Scientist: The target is an endonuclease from an unclassified Candidatus Omnitrophota bacterium.

Target sequence: MASWVVYIIEKRGHYYAGMTTDLPHRLRQHQVAVAKYAEAQPSRHAAAQRERQIKGWSRAKKERLWTAGGR

Starting minibinder: SKEKKRLVKRIMKLADKIEEEPGKEKKYIKELEKIADDMEKYLRKRSKPALKVLKGYKKKAKKYLRKKDLEKALQYMTEIRAVVDDIELYDHLQ

Predicted structure:
Amino acid sequence: MASWVVYIIEKRGHYYAGMTTDLPHRLRQHQVAVAKYAEAQPSRHAAAQRERQIKGWSRAKKERLWTAGGR
Amino acid sequence: SKEKKRLVKRIMKLADKIEEEPGKEKKYIKELEKIADDMEKYLRKRSKPALKVLKGYKKKAKKYLRKKDLEKALQYMTEIRAVVDDIELYDHLQ
Repeated sequence: MASWVVYIIEKRGHYYAGMTTDLPHRLRQHQVAVAKYAEAQPSRHAAAQRERQIKGWSRAKKERLWTAGGR
Repeated sequence: SKEKKRLVKRIMKLADKIEEEPGKEKKYIKELEKIADDMEKYLRKRSKPALKVLKGYKKKAKKYLRKKDLEKALQYMTEIRAVVDDIELYDHLQ
């Protein structure tokens, strides 16, 4: 069974939202120790919808996912 | 680019169709192979590091397509899509 995860990583000052069934591998591929954000999704379709939504957000809105009170 | 957006949308629409209407495996396998080839062609003139990553995922996707394991193949097709969608992220890999 696939375990879909939607995540955000930071590289060179930019946030990249993505989706994968193997987050540890994806983080190693990009030499990132930890994602800024990760959430489980019940299916590929649901993950794709969520990823598209997040990719459309401003930098500040993305940051609210991992900052207390949107700070 | 419009071509990138078209390719990314094309694979995700096909993935939805496969999951909603299983049972046309031979047709879907051919379509997935074509999309993978088109995505490779798109990267060929754009990023050698991203192309290398895509080729690795394409090999895995083809492995599972030959086994008619569309679920696993789609996982690797989604990785191929990510490379094309975020070329800049993959372009700096060594």

Colleague: All structures and binding outcomes here are computed predictions, untested by experiment.

Scientist: What does E88→R do in the binder's fifth helix?

Colleague: Predicted binding is about the same, so we keep the starting design. Glutamate only grazes target R12 and Y16, and arginine only grazes H14 and Y16. Such a marginal position seems to tolerate either charge.

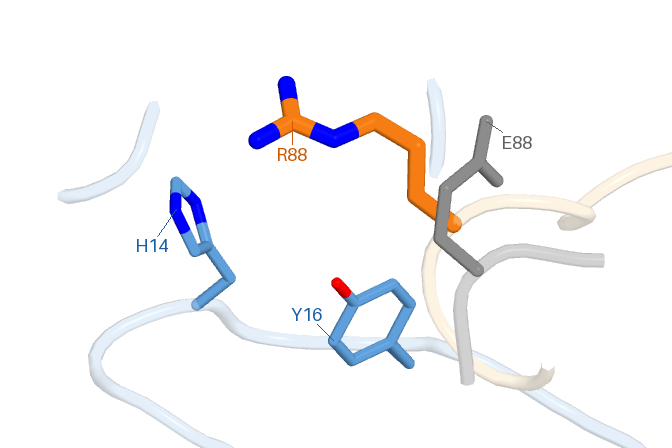
E88→R beside target H14 and Y16, with the old side chain gray, the new one orange and target residues blue. Throughout, dashed lines are the polar contacts of just the one model drawn; the text follows the consensus of the predictions, so the two can differ.

Scientist: How about E79→D in helix 4, with Y90→W and L93→Y in helix 5?

Colleague: That design is predicted to bind more weakly and is dropped. The shorter D79 keeps the salt bridge to target R26 but loses the hydrogen bond to T20. W90 rests against target H30 as tyrosine did, while Y93 adds hydrogen bonds to Q29 and H30. Those additions bring no net benefit, though no single mutation can be blamed.

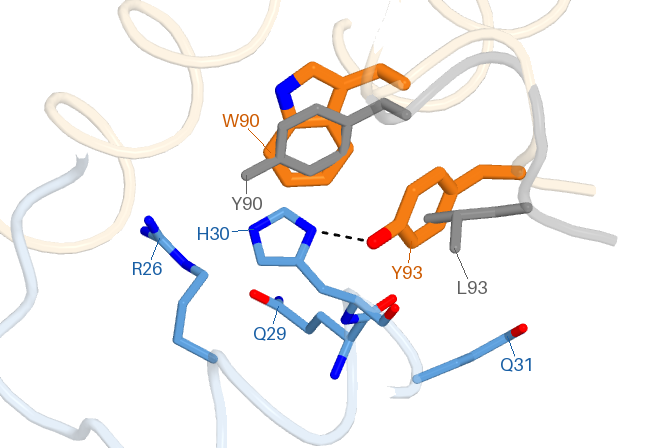
L93→Y and Y90→W with target R26, Q29, H30 and Q31.

Scientist: And D85→S, in helix 4?

Colleague: The model sees little difference, and the starting design stays. Aspartate forms a salt bridge with target K55, whereas serine makes no lasting contact. That bridge appears dispensable here.

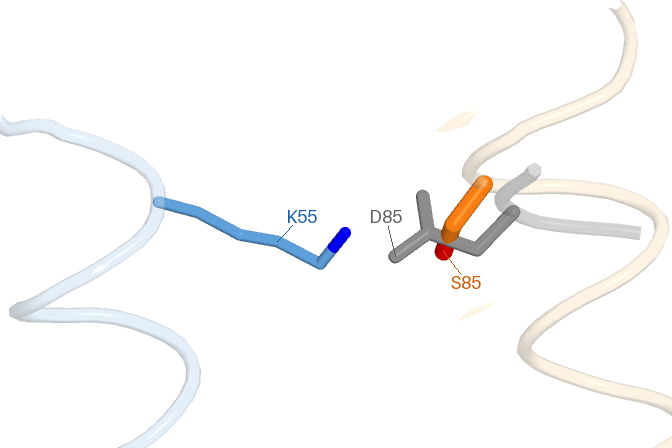
D85→S beside target K55.

Scientist: What if we combine T78→Y, D85→W and L89→Q?

Colleague: Binding is predicted to be much weaker, so we discard them. Y78 still meets target W4 but trades M19 for R44, and W85 leans on K55 without a salt bridge. Leucine 89 nestles among target I9, K11, Y16 and H30, while glutamine retains only Y16. A polar amide probably suits that largely nonpolar surface poorly, though the other mutations may contribute.

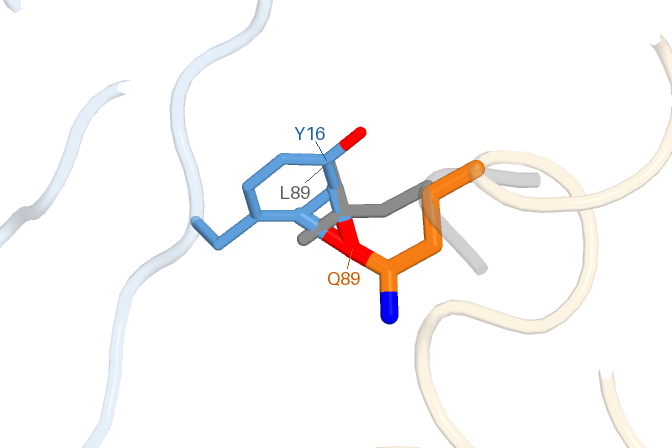
L89→Q near target Y16, with the old binder laid onto the new pose.

Scientist: What about Q75→H, D86→H and H92→Y?

Colleague: This design is predicted to bind more tightly and becomes the working design. In the loop after helix 4, H86 gives up aspartate's salt bridge to target K55, stays against Y16 and hydrogen-bonds to Y7. Y92 extends its contact from target R12 to K11. H75 merely brushes target T21, where glutamine made a hydrogen bond and also touched W4. The rings at 86 and 92 may fit better, but their effects aren't separated.

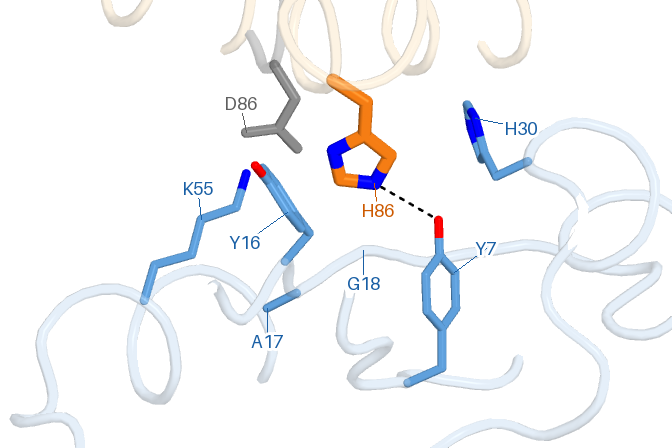
D86→H with target Y7, Y16, A17, G18, H30 and K55.

Scientist: Suppose we add M12→T, R66→K, M77→I and L89→F.

Colleague: Predicted binding tightens again, and all four enter the working design. F89 keeps leucine's contacts with target K11, Y16 and H30 and also reaches I9, E10 and V32. In helix 1, T12 only skims target R44, where methionine lay against M19, R44 and A48. Positions 66 and 77 make no stable target contact before or after. Fuller coverage by the phenyl ring is a plausible cause, but it isn't tested alone.

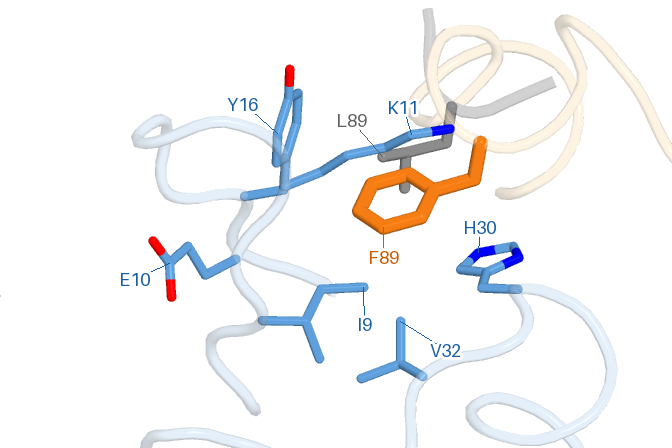
L89→F among target I9, E10, K11, Y16, H30 and V32.

Scientist: How do Y57→R, R81→A and Y92→E fare?

Colleague: By the model, that design is far less likely to bind, and we leave it. In the working design, Y57 on helix 3 hydrogen-bonds to target H25 and Q29, R81 pairs with E51, and Y92 brushes Q31. Alanine cannot form that salt bridge, and arginine may not replace tyrosine's bonds. With no reliable placement for the variant, these remain inferences.

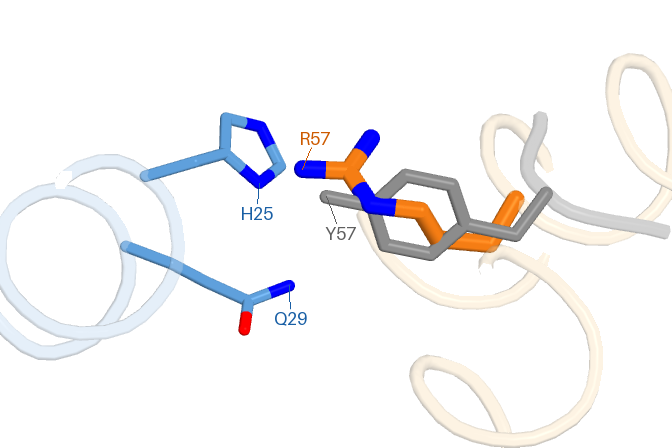
Y57→R with target H25 and Q29.

Scientist: Does E21→K change anything?

Colleague: Predicted binding holds roughly level, so the working design stands. Neither side chain at this loop position engages the target. A salt bridge appears between binder D91 and target K11, without evident benefit.

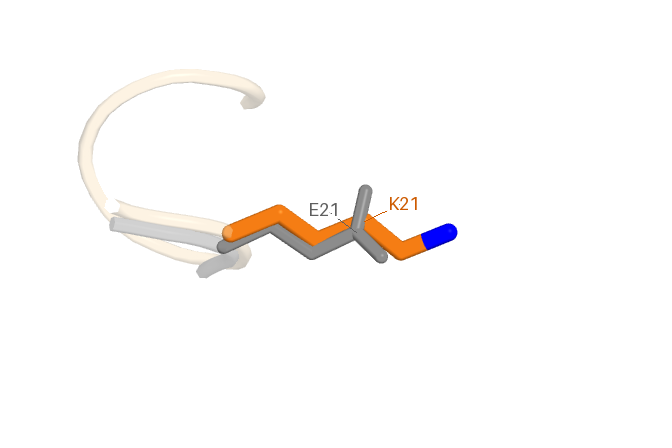
E21→K, with no target residue close enough to draw.

Scientist: And T12→S, D16→E, E79→K and D91→S together?

Colleague: The modelled chance of binding falls sharply, so none is kept. Beforehand, T12 skims target R44, D16 forms a salt bridge with it, and D91 has no regular partner. E79 bonds to target T20 and R26, so lysine there would probably bring like charges together. The variant's position is too uncertain to confirm that.

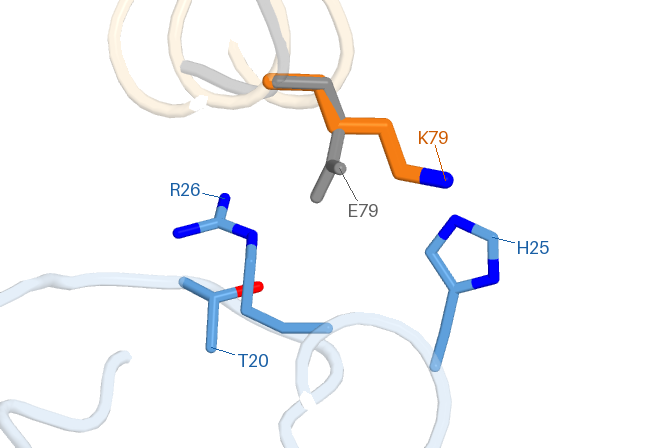
E79→K near target T20, H25 and R26, with the variant laid onto the earlier design's pose.

Scientist: What happens with K68→G, in the loop before helix 4?

Colleague: It is predicted to bind more weakly, and lysine stays. Neither residue holds the target. Elsewhere, binder D16 gains a hydrogen bond to target H45, while E79, A82 and H86 lose contacts with target T20, R26 and Y7, respectively. Glycine may loosen the loop, but the contacts offer no clear explanation.

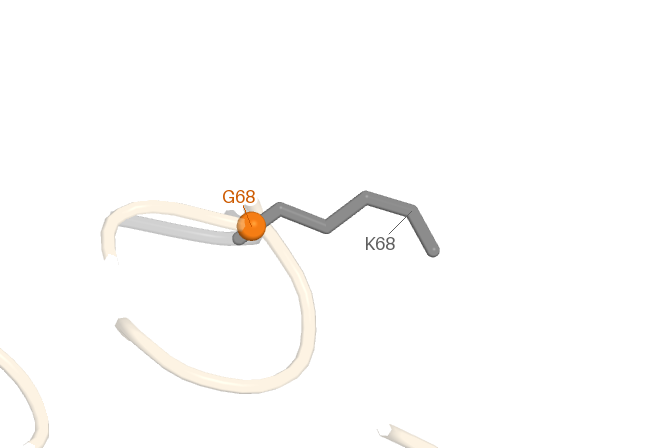
K68→G, with no target residue close enough to draw.

Scientist: What about E19→Q, E88→W and F89→W?

Colleague: That design is much less likely to bind, by the model, and is set aside. Glutamine removes the charge that pairs binder E19 with target R44. Tryptophans replace both E88, beside target K11 and Y16, and the well-enclosed F89. They might crowd that surface, but no dependable complex emerges to show it.

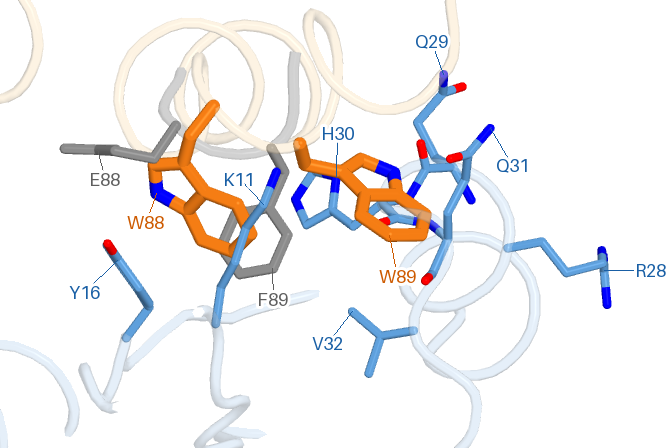
F89→W and E88→W near target K11, Y16, R28, Q29, H30, Q31 and V32, with the variant laid onto the earlier design's pose.

Scientist: And E19→K with E71→Q and T78→I?

Colleague: The model makes binding far less likely, so the working design is unchanged. Before mutation, E71 touches target M1 and A2, and T78 sits against W4 and M19. Lysine at 19 would face target R44 with a repelling charge. Both designs that remove E19's charge fail to dock convincingly, which suggests it matters, though both carry other mutations.

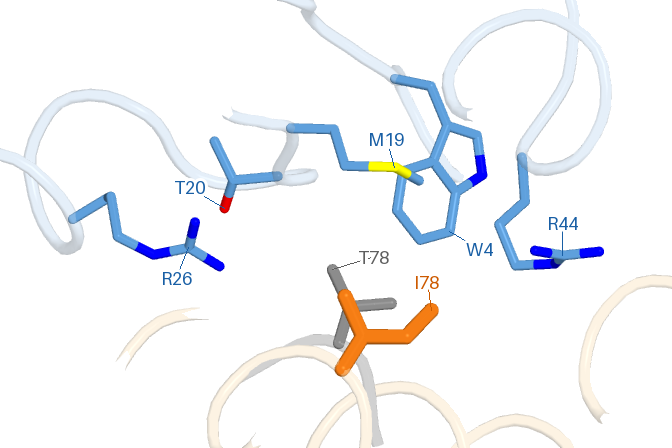
T78→I near target W4, M19, T20, R26 and R44, with the variant laid onto the earlier design's pose.

Scientist: Suppose we take K4→R, T12→M and F89→L.

Colleague: Much weaker binding is predicted, and we pass on them. Position 4 stays clear of the target, and M12 restores contact with target R44. L89 keeps target K11, Y16 and H30 but no longer reaches I9, E10 or V32. Binder H86 also loses its contacts with target Y7 and H30.

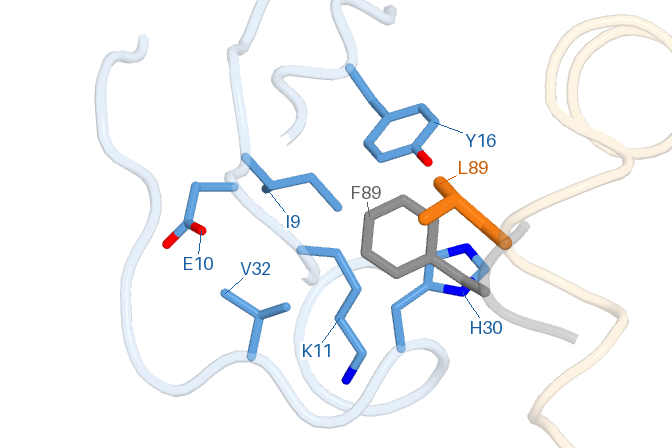
F89→L among target I9, E10, K11, Y16, H30 and V32.

Scientist: What if F89→L comes with G56→S and D85→E instead?

Colleague: This design is also predicted to bind far more weakly and is dropped. Position 56 remains out of contact, and E85 preserves the bridge to target K55, still near the like-charged E51. Leucine gives up the same contacts, despite a backbone hydrogen bond to target H30. Two large declines sharing F89→L point to phenylalanine's importance, without strictly isolating it.

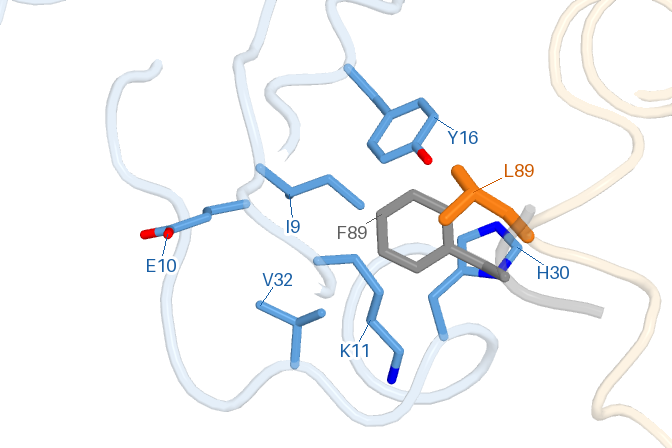
F89→L with target I9, E10, K11, Y16, H30 and V32.

Scientist: How about K9→R, in helix 1?

Colleague: Predicted binding is essentially unchanged, so we retain lysine. The swap conserves the charge, and neither side chain has a lasting target partner.

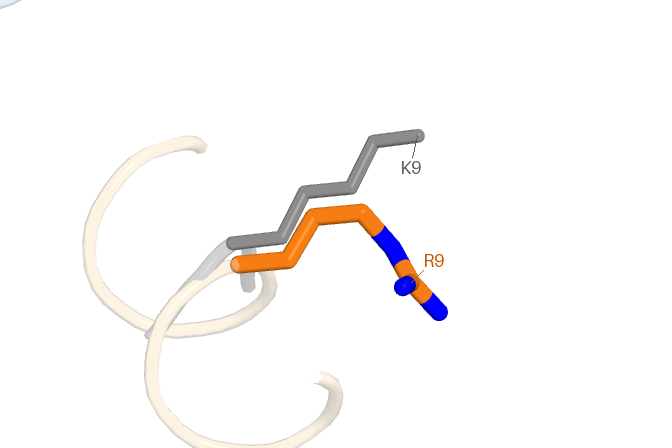
K9→R, with no target residue close enough to draw.

Scientist: And E71→G, E79→G and F89→Y?

Colleague: Binding becomes far less likely, by the model, and none carries forward. The glycines remove side chains that meet the target's N-terminus and its T20 and R26, and may destabilize helix 4. Tyrosine adds a hydroxyl where F89 is closely surrounded. The model cannot settle on a binding position, so the cause stays open.

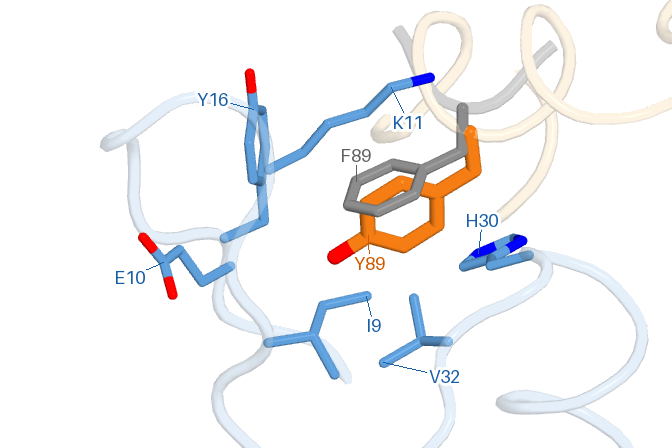
F89→Y near target I9, E10, K11, Y16, H30 and V32, with the variant laid onto the earlier design's pose.

Scientist: What does I87→P do at the start of helix 5?

Colleague: It is predicted to bind more tightly and joins the working design. Neither residue contacts the target steadily. Proline often suits a helix's first turn and may help position the following residues, where Y92 gains a hydrogen bond to the backbone of target Q29. The other contact shifts match those seen with K68→G, so they hardly explain the gain.

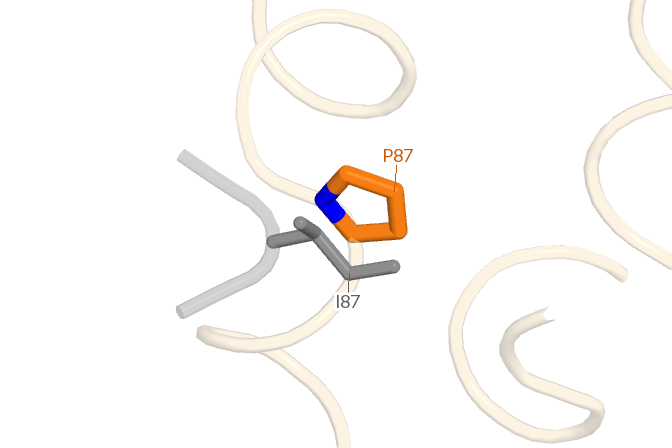
I87→P, with no target residue close enough to draw.

Scientist: What about E79→T, R81→A, D85→R and H86→W?

Colleague: By the model, this design is much less likely to bind, and we reject it. It removes the charges that pair with target R26, E51 and K55, and enlarges the ring against Y16. Since D85→S alone was tolerated earlier, the other losses, crowding or repulsion from K55 seem likelier causes. No trustworthy placement distinguishes them.

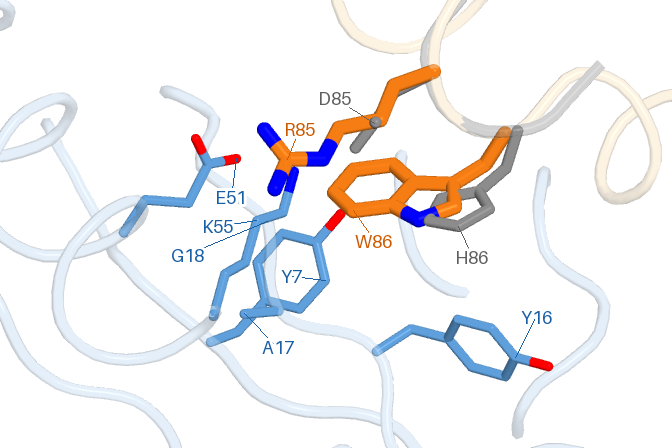
H86→W and D85→R near target Y7, Y16, A17, G18, E51 and K55, with the variant laid onto the earlier design's pose.

Scientist: Which design is best overall?

Colleague: The one carrying M12→T, R66→K, Q75→H, M77→I, D86→H, I87→P, L89→F and H92→Y. It is predicted to bind far more tightly than the start, with a confidently modelled interface.

Final sequence: SKEKKRLVKRITKLADKIEEEPGKEKKYIKELEKIADDMEKYLRKRSKPALKVLKGYKKKAKKYLKKKDLEKALHYITEIRAVVDHPEFYDYLQ

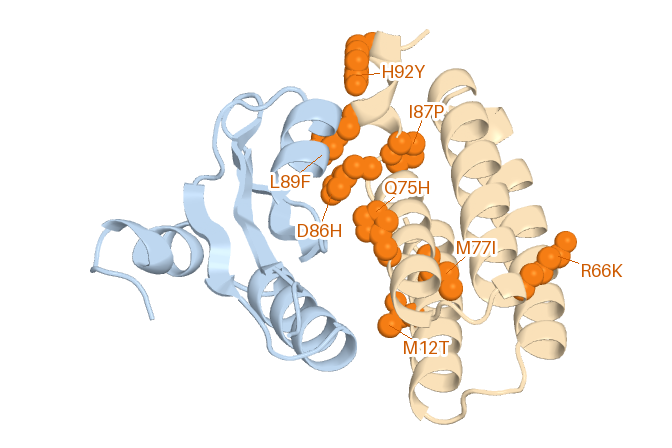
The final complex, with the target pale blue, the binder pale orange and side chains that differ from the start as orange spheres.

Scientist: What does this target want from a binder?

Colleague: The predictions favor phenylalanine at binder position 89, against target K11, Y16 and H30, with proline at 87 starting its helix. Rings surround it, with H86 on target Y16, Y90 on H30, and Y92 on Q29 and Q31. Binder Y57 and H75 hydrogen-bond to target Q29 and T21, while the compact T78 fits against W4 and M19.

They also favor complementary charges: acidic D16 and E19 for target R44, acidic E79 for R26, and basic R81 for E51. The bridge from D85 to target K55 looks less important.

They argue against stripping or reversing the charges at 19, 79 and 81, replacing F89 with something smaller, more polar or bulkier, and putting glycine at 68. Apart from the proline and that glycine, these preferences rest on modelled contacts and combined mutations, so each is tentative on its own.